The target was CheD from Halobacillus, a probable chemoreceptor glutamine deamidase. Its site consisted mostly of loops, with a few helical residues, and mixed hydrophobic side chains with glycines and positive charges.

Target sequence: MCCTWNECMDNSSGGLEQTQPEGLQKKYVKVGIGQMAAAGRETVLKTTGLGSCVGVILYDGKGAAGMIHIMLPEVHTAVHGCVNRWKYADPAVDDLVAHLIDKGCCPGNLKAKIAGGAHMLSVKVRSRLIRIGERNVRAVKHRLSSHGIPVIAEDTGGRNGRSILFNVETSQMIIKTGGGELQL

Starting minibinder, 68 residues: GKPVSKKEVREQMDKFFPGEASERQFERMFRLLERNKELARAFNKYKNQSMKMAYLMSIVYVTVKENQ

Folding the sequences together gives this model.
Amino acid sequence: MCCTWNECMDNSSGGLEQTQPEGLQKKYVKVGIGQMAAAGRETVLKTTGLGSCVGVILYDGKGAAGMIHIMLPEVHTAVHGCVNRWKYADPAVDDLVAHLIDKGCCPGNLKAKIAGGAHMLSVKVRSRLIRIGERNVRAVKHRLSSHGIPVIAEDTGGRNGRSILFNVETSQMIIKTGGGELQL
Amino acid sequence: GKPVSKKEVREQMDKFFPGEASERQFERMFRLLERNKELARAFNKYKNQSMKMAYLMSIVYVTVKENQ
Repeated sequence: MCCTWNECMDNSSGGLEQTQPEGLQKKYVKVGIGQMAAAGRETVLKTTGLGSCVGVILYDGKGAAGMIHIMLPEVHTAVHGCVNRWKYADPAVDDLVAHLIDKGCCPGNLKAKIAGGAHMLSVKVRSRLIRIGERNVRAVKHRLSSHGIPVIAEDTGGRNGRSILFNVETSQMIIKTGGGELQL
Repeated sequence: GKPVSKKEVREQMDKFFPGEASERQFERMFRLLERNKELARAFNKYKNQSMKMAYLMSIVYVTVKENQ
């Protein structure tokens, strides 16, 4: 999956290509299942469709952040081709941490906000079924803890799907559900 | 209830887990859905509800992968 770094910069050495209204308008970058993005102050990171999936934001409070959208707690052996690492909690967290460090973030400054991990079946389901949402949240938290990264805000569990908007400049996470909106 | 279509199960599995199950593993996933009335009902109900379908397919996928 392609990683994106959305910083406000010109693509020329002379700066004449700075005709964009960067300071007045946020760029939206959408992160889907098994995708990863990193971005700077001009960006709002977005993900939708968080049922049992978990959206994970890592940020340093200094204008850098990244987002992953994981679907499963553990990687399993693929049959055909490569496994998409970023669908799985541990590789996705590890790779996002490494990516932000490579972009200049100090590991000790990284903080996390997470959302998702819901139970999406509305019918009564026998208790023996695997609770994937809970497993996803646990796996993400465990992996973040192994990196020494605190979870600053969390909206996980429940029965409702969620979308996330994360404003990199303000570090504000907005969680949208069918029933409303929560700012964390 | 309504029987679960093998073709439709394969379509959903390929959508969410492309290349991640052998034919034998897929057969086990299909039979899990076919033989569990609650899962079968959910599968047929959630065909147009992608988020809930993804959840259901994740349950089936993980159950089979972890019981190999």

All structures and outcomes were computed, so each verdict came from a predicted interface and none from an experiment. In the starting model, the binder met CheD mainly through helix 4, with further contacts from helix 3, the end of helix 1 and the following loop. Each round mutated the working design, meaning the best binder so far.

Round 1 tried E20R/A42S, and the starting design was predicted to remain by far the better binder. Binder E20, in the loop after helix 1, had formed a salt bridge with target K87 and a hydrogen bond with Y88, while A42 in helix 3 only grazed target L121. The variant could not be placed reliably. Charge repulsion near K87 was plausible, but the two mutations were not separated.

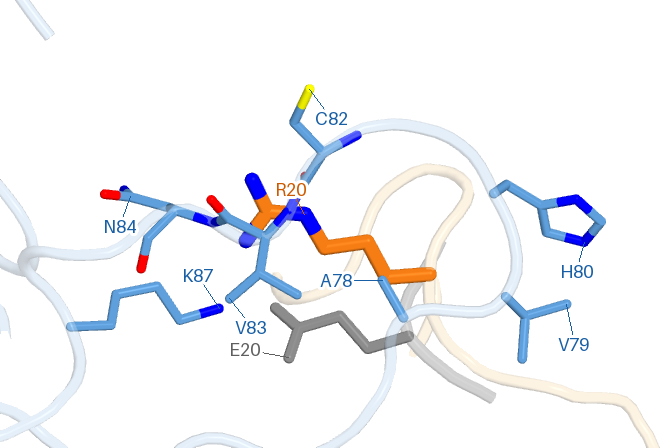
E20R laid onto the earlier pose, with the old side chain gray, the new one orange and target residues, including V83, N84 and K87, blue. Dashes in these pictures mark polar contacts in a single prediction; the discussion ignores those that don't recur across predictions.

Round 2 carried E20K alone and fell far below the working design in predicted binding. Again no trustworthy pose emerged. Reversing this one charge was enough, which suggested that target K87 favored an acidic partner.

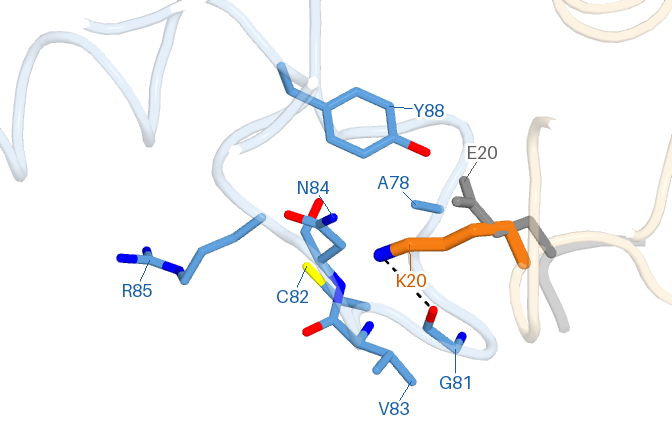
E20K with target V83, N84, R85 and Y88.

In round 3, E66V made the modelled binder much less sticky. Near the end of helix 4, a salt bridge to target R135 gave way to valine packing against target I130. New contacts from binder E38 to target V123 and from binder T63 to the I130 backbone apparently did not compensate.

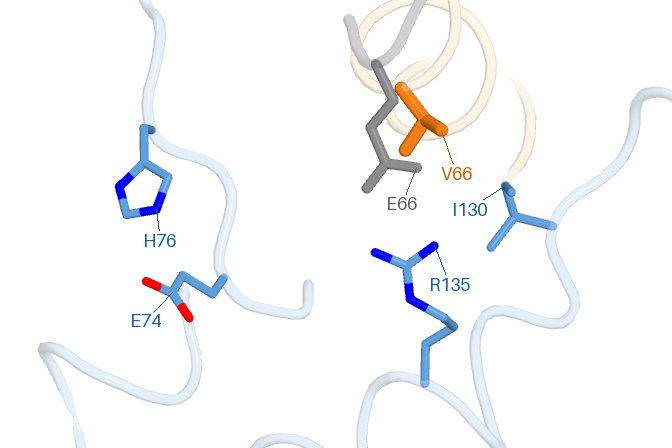
E66V with target E74, H76, I130 and R135.

With Y55K in round 4, binding was expected to be far poorer. Binder Y55, on helix 4, had rested against target S52, H119, M120 and L121 and hydrogen bonded to H119. The lysine variant had no dependable pose, perhaps because a flexible, charged chain was ill suited to this partly hydrophobic spot.

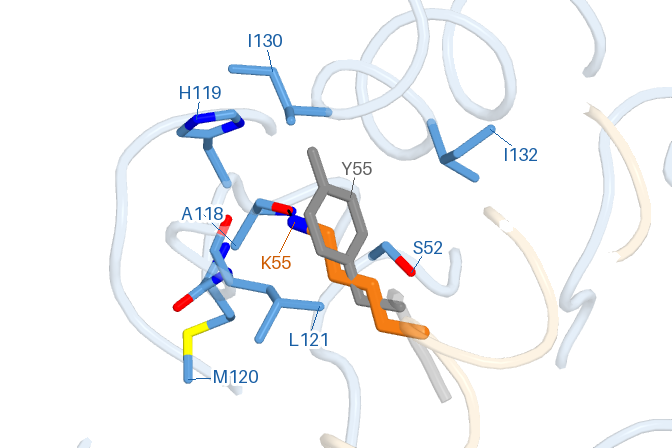
Y55K with target S52, H119, M120 and L121.

Round 5 tried P18V/E66K, which was predicted to roughly match the working design and was not kept. Binder loop position 18 traded a glancing contact with target K87 for one with C82, and K66 found no stable partner. Binder E38 and Y55 gained hydrogen bonds to the target backbone, while Y46 lost its bonds to target S122. The contacts did not explain why losing the R135 salt bridge was tolerated here.

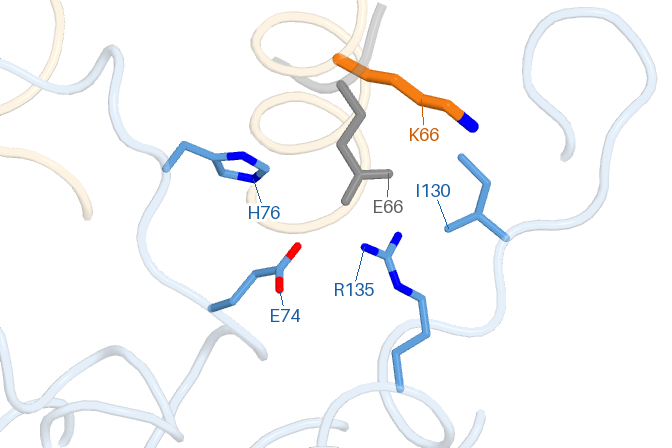
E66K with target E74, H76, I130 and R135.

The round 6 variant, Y55I, underperformed the working design in computed binding. Of tyrosine's target partners, isoleucine kept only L121. The binder shifted, bringing its M53 against target I33 and M71 while its Y46 left target L121. The large ring seemed to help hold this design in place.

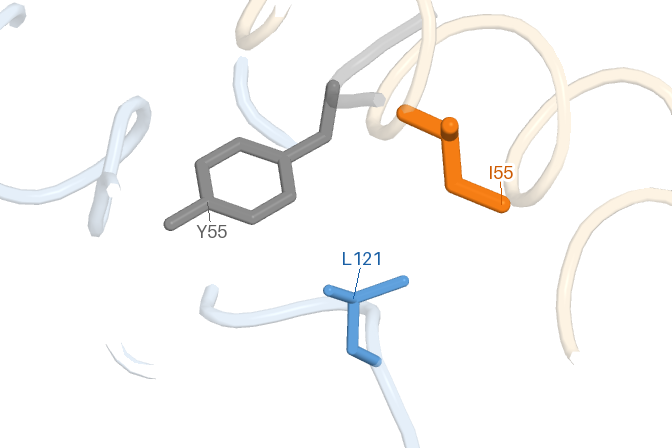
Y55I with target L121, the old binder laid onto the new pose.

In round 7, F16E/S22L sharply reduced predicted affinity. At the end of helix 1, E16 kept the backbone hydrogen bond to target K87 but lost phenylalanine's packing against target M71. Binder loop position 22 had no lasting contact before or after. The lost hydrophobic contact was the likelier cause, though neither mutation was tested alone.

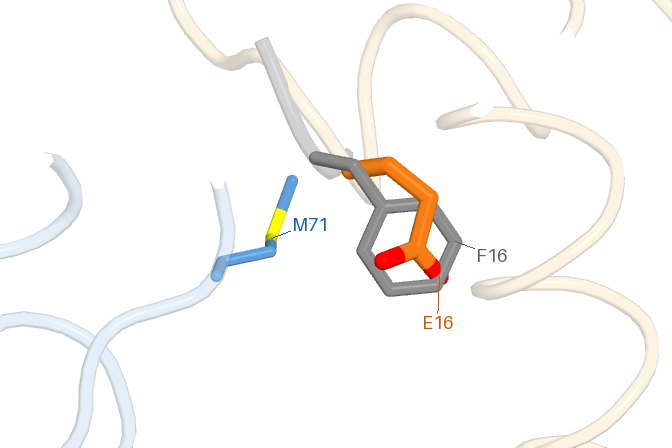
F16E with target M71.

With I59W in round 8, binding was expected to be poorer. On helix 4, I59 had only brushed target I130 and I132, whereas tryptophan packed against both, reached V125 and hydrogen bonded to the I130 backbone. However, binder M51 lost target M120 and binder S58 lost I132, so the bulky ring may have gained its contacts at its neighbors' expense.

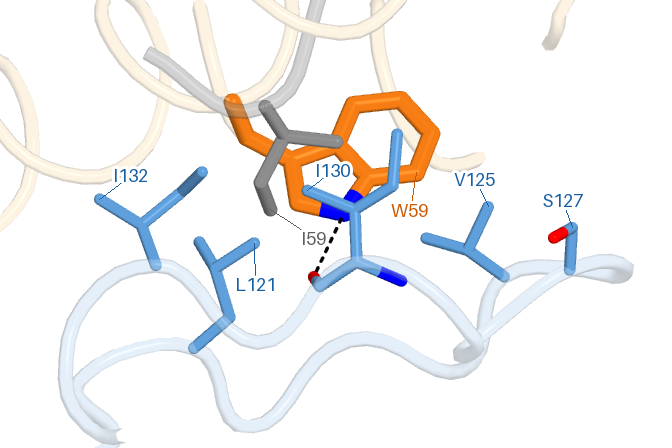
I59W with target V125, I130 and I132.

Round 9 tried M51V, which came out about level in predicted binding and was not carried forward. Binder M51, early in helix 4, had lain across target G49, L50, G51, M120 and G161. Valine reached only G49, while binder E38 gained packing against target K124. Methionine's broad coverage appeared dispensable in this setting.

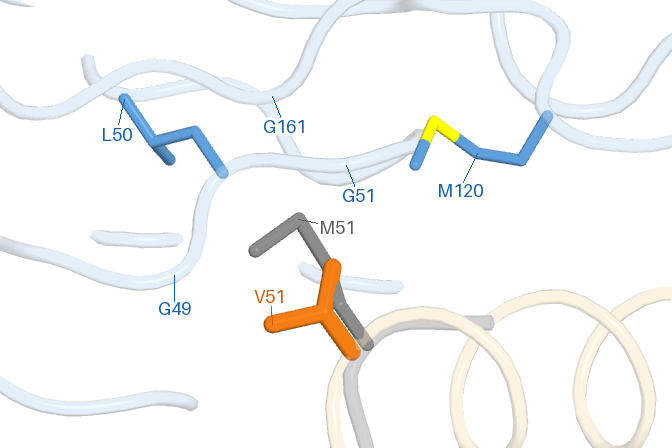
M51V with target G49, L50, G51, M120 and G161.

Round 10 carried G19V/Y55K and trailed the working design by a wide margin in modelled binding. Binder G19 had skimmed target H80, and valine there packed against C82 and V83. K55 still lay against target S52, M120 and L121 but lost H119 and its hydrogen bond. Since Y55K alone had been very costly, it probably accounted for much of this result.

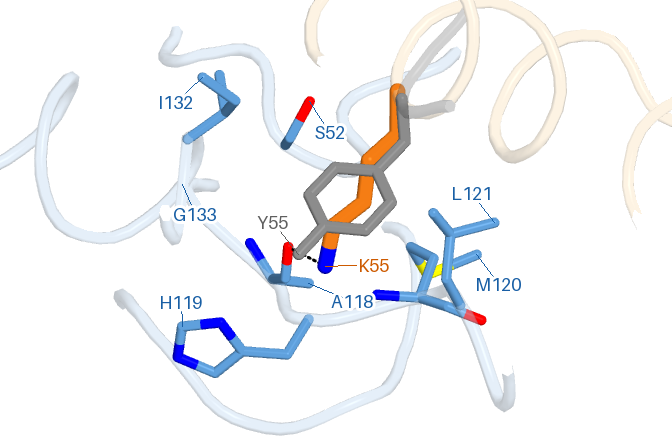
Y55K with target S52, H119, M120, L121 and I132.

In round 11, Y55L left the modelled binder less sticky. Like isoleucine, leucine retained only target L121, and the pose moved. Binder M51 and K52 both lost target M120. Hydrophobic character alone did not seem to replace tyrosine in the starting design.

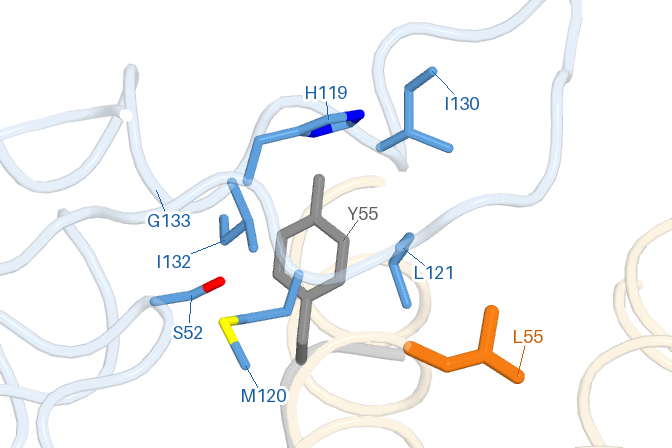
Y55L with target S52, H119, M120 and L121.

With A21L/M51F in round 12, binding was expected to be better, and this became the working design. Binder loop position 21 lost its faint touch on target H80, and F51 kept only G49 and M120 of methionine's partners. Elsewhere, binder E38 and Y55 gained hydrogen bonds to the backbones of target K124 and L121, and binder L39 met target V123. Binder Y46 lost its bonds to target S122, and K52 left target M120. These exchanges did not clearly explain the gain or assign it to either mutation.

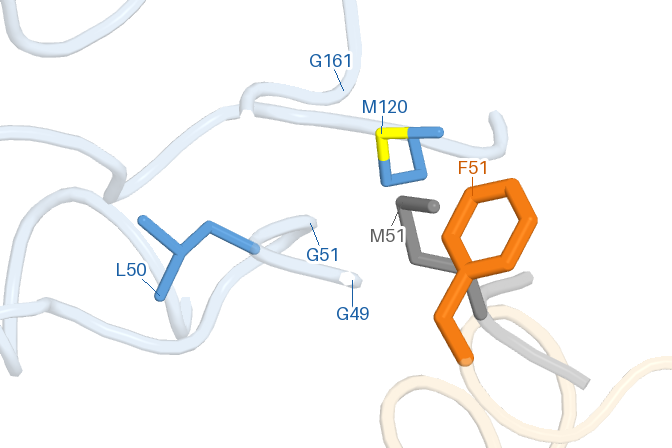
M51F with target G49, L50, G51, M120 and G161.

Round 13 tried K52Y, which was predicted to outperform the working design and was kept. On helix 4, K52 had by then no persistent contact, whereas tyrosine packed against target M120 and L121. Binder I59 also settled against target I132, while Y55 lost target S52. An aromatic face probably suited the methionine and leucine better than a charged chain did.

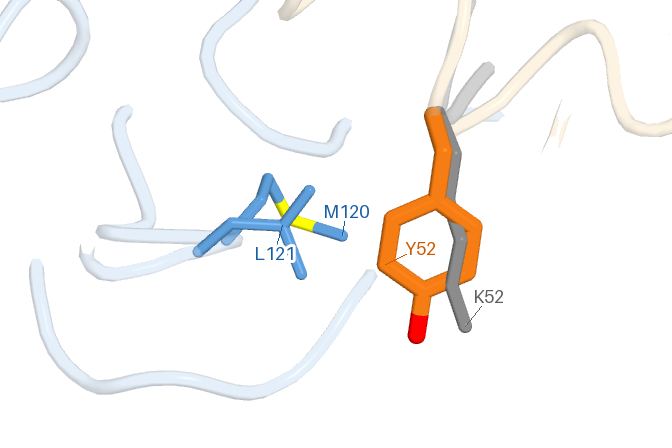
K52Y with target M120 and L121.

The round 14 variant, E20Y, fell far short of the working design in predicted binding. Tyrosine packed against target C82, V83 and N84 and hydrogen bonded to the N84 backbone, but gave up glutamate's links to K87 and Y88. Because a neutral replacement also fared badly, the acid itself appeared to matter, beyond simply avoiding repulsion.

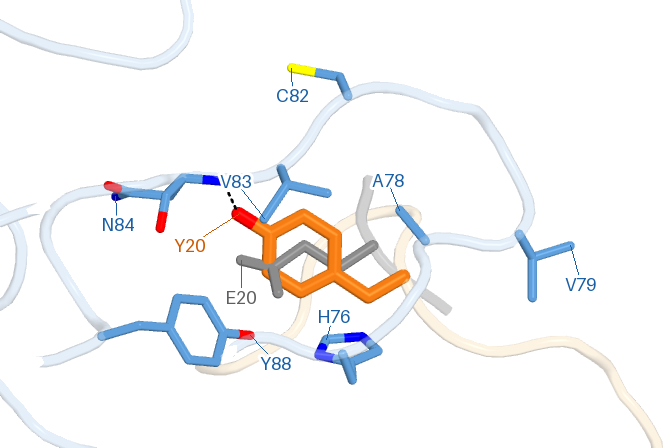
E20Y with target C82, V83, N84 and Y88.

In round 15, L21R lowered the computed affinity. Both side chains at this binder loop position only grazed target H80, and binder Y55 regained target S52. The contacts did not account for the decline, though an effect on the binder's own loop was possible.

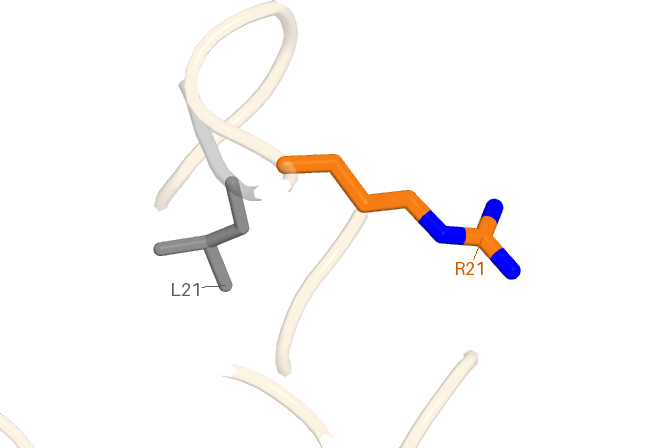
L21R, with no target residue close enough to be drawn.

With Y55I in round 16, binding was expected to be comparable, and the working design kept its tyrosine. Y55 had packed against target M120, L121 and I132 and bonded to the L121 backbone. Isoleucine touched target S52 and L121, while binder L56 gained L121 and V62 gained target P73. The same mutation had hurt in round 6. Binder Y52, now covering M120, may have made the ring at 55 less necessary, although positions 21 and 51 also differed.

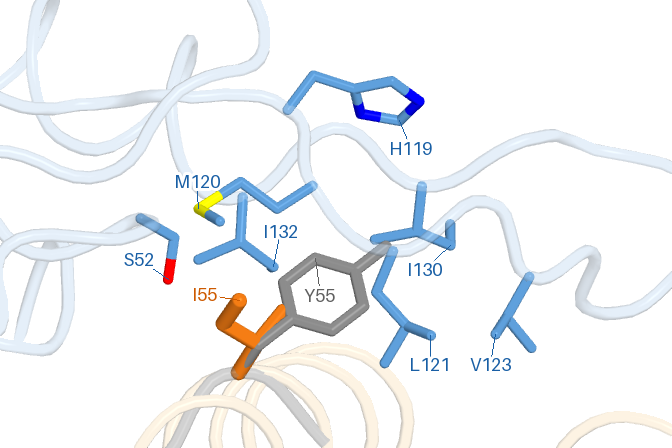
Y55I with target S52, M120, L121 and I132.

Round 17 tried Q25Y/E66I, and the working design was predicted to remain the better binder. On helix 2, Q25 had brushed target A78, V79 and H80, whereas tyrosine packed against H76. I66 kept only a marginal contact with target R135. Losing the salt bridge may have contributed, but the mutations came together, and round 5 had tolerated that loss.

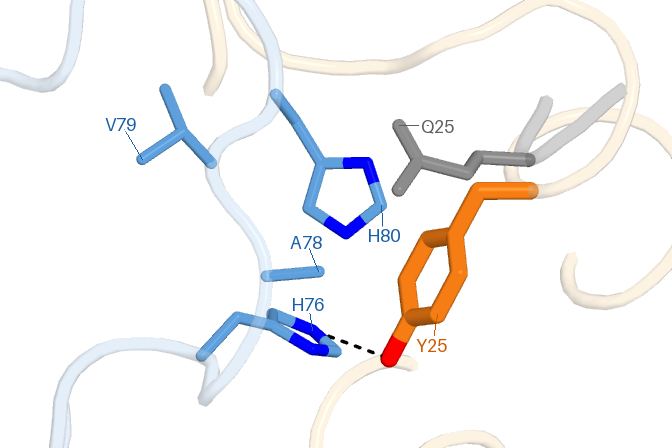
Q25Y with target H76, A78, V79 and H80.

Round 18 carried F51M, which surpassed the working design in modelled binding and was kept. Binder F51 had by then been lying against target G49, G51, M120 and G161. The restored methionine kept these and added L50. Its flexible chain may have followed this glycine-rich surface better than a rigid ring, although valine's earlier tie argued against contact coverage alone as the reason.

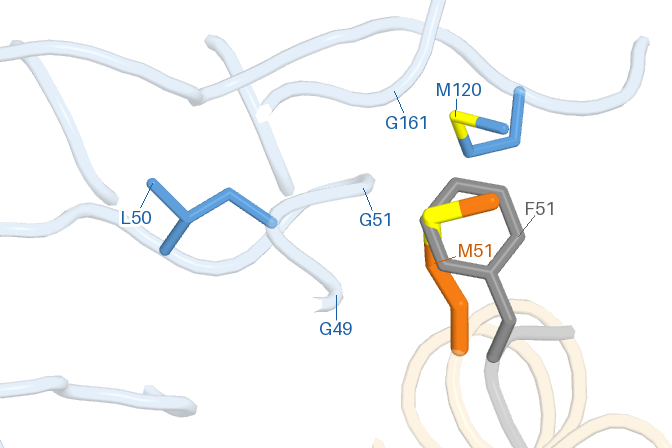
F51M with target G49, L50, G51, M120 and G161.

The round 18 design was the best overall. It differed from the start only by A21L/K52Y, had a confidently modelled interface and was predicted to bind far better.

Final sequence: GKPVSKKEVREQMDKFFPGELSERQFERMFRLLERNKELARAFNKYKNQSMYMAYLMSIVYVTVKENQ

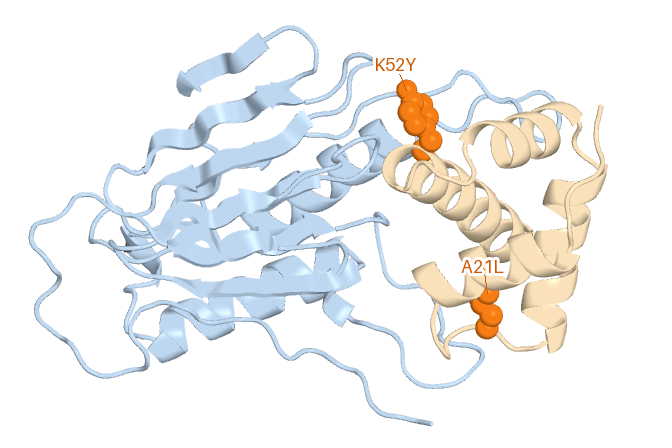
The final complex, with the target pale blue, the binder pale orange and the side chains that differ from the start as orange spheres.

Taken together, the predictions favored a hydrophobic and aromatic face on binder helix 4, set against target M120, L121 and I132. They preferred tyrosine to lysine at binder position 52. Tyrosine was also the safest choice at 55, where isoleucine was tolerated only in a later design containing Y52. At 51, facing the target's glycine-rich patch, methionine ranked above phenylalanine and about level with valine.

Around that face, the predictions strongly favored glutamate at binder position 20, paired with target K87 and Y88. With less certainty, they supported phenylalanine at 16 against target M71, glutamate at 66 opposite target R135, and leucine at 21, whose role the contacts left unexplained. They disfavored a basic or aromatic residue at 20, arginine at 21, lysine at 55, tryptophan at 59 and valine at 66. Extra packing was not enough to improve predicted binding where it displaced the acid at 20 or cost neighboring helix 4 residues their contacts.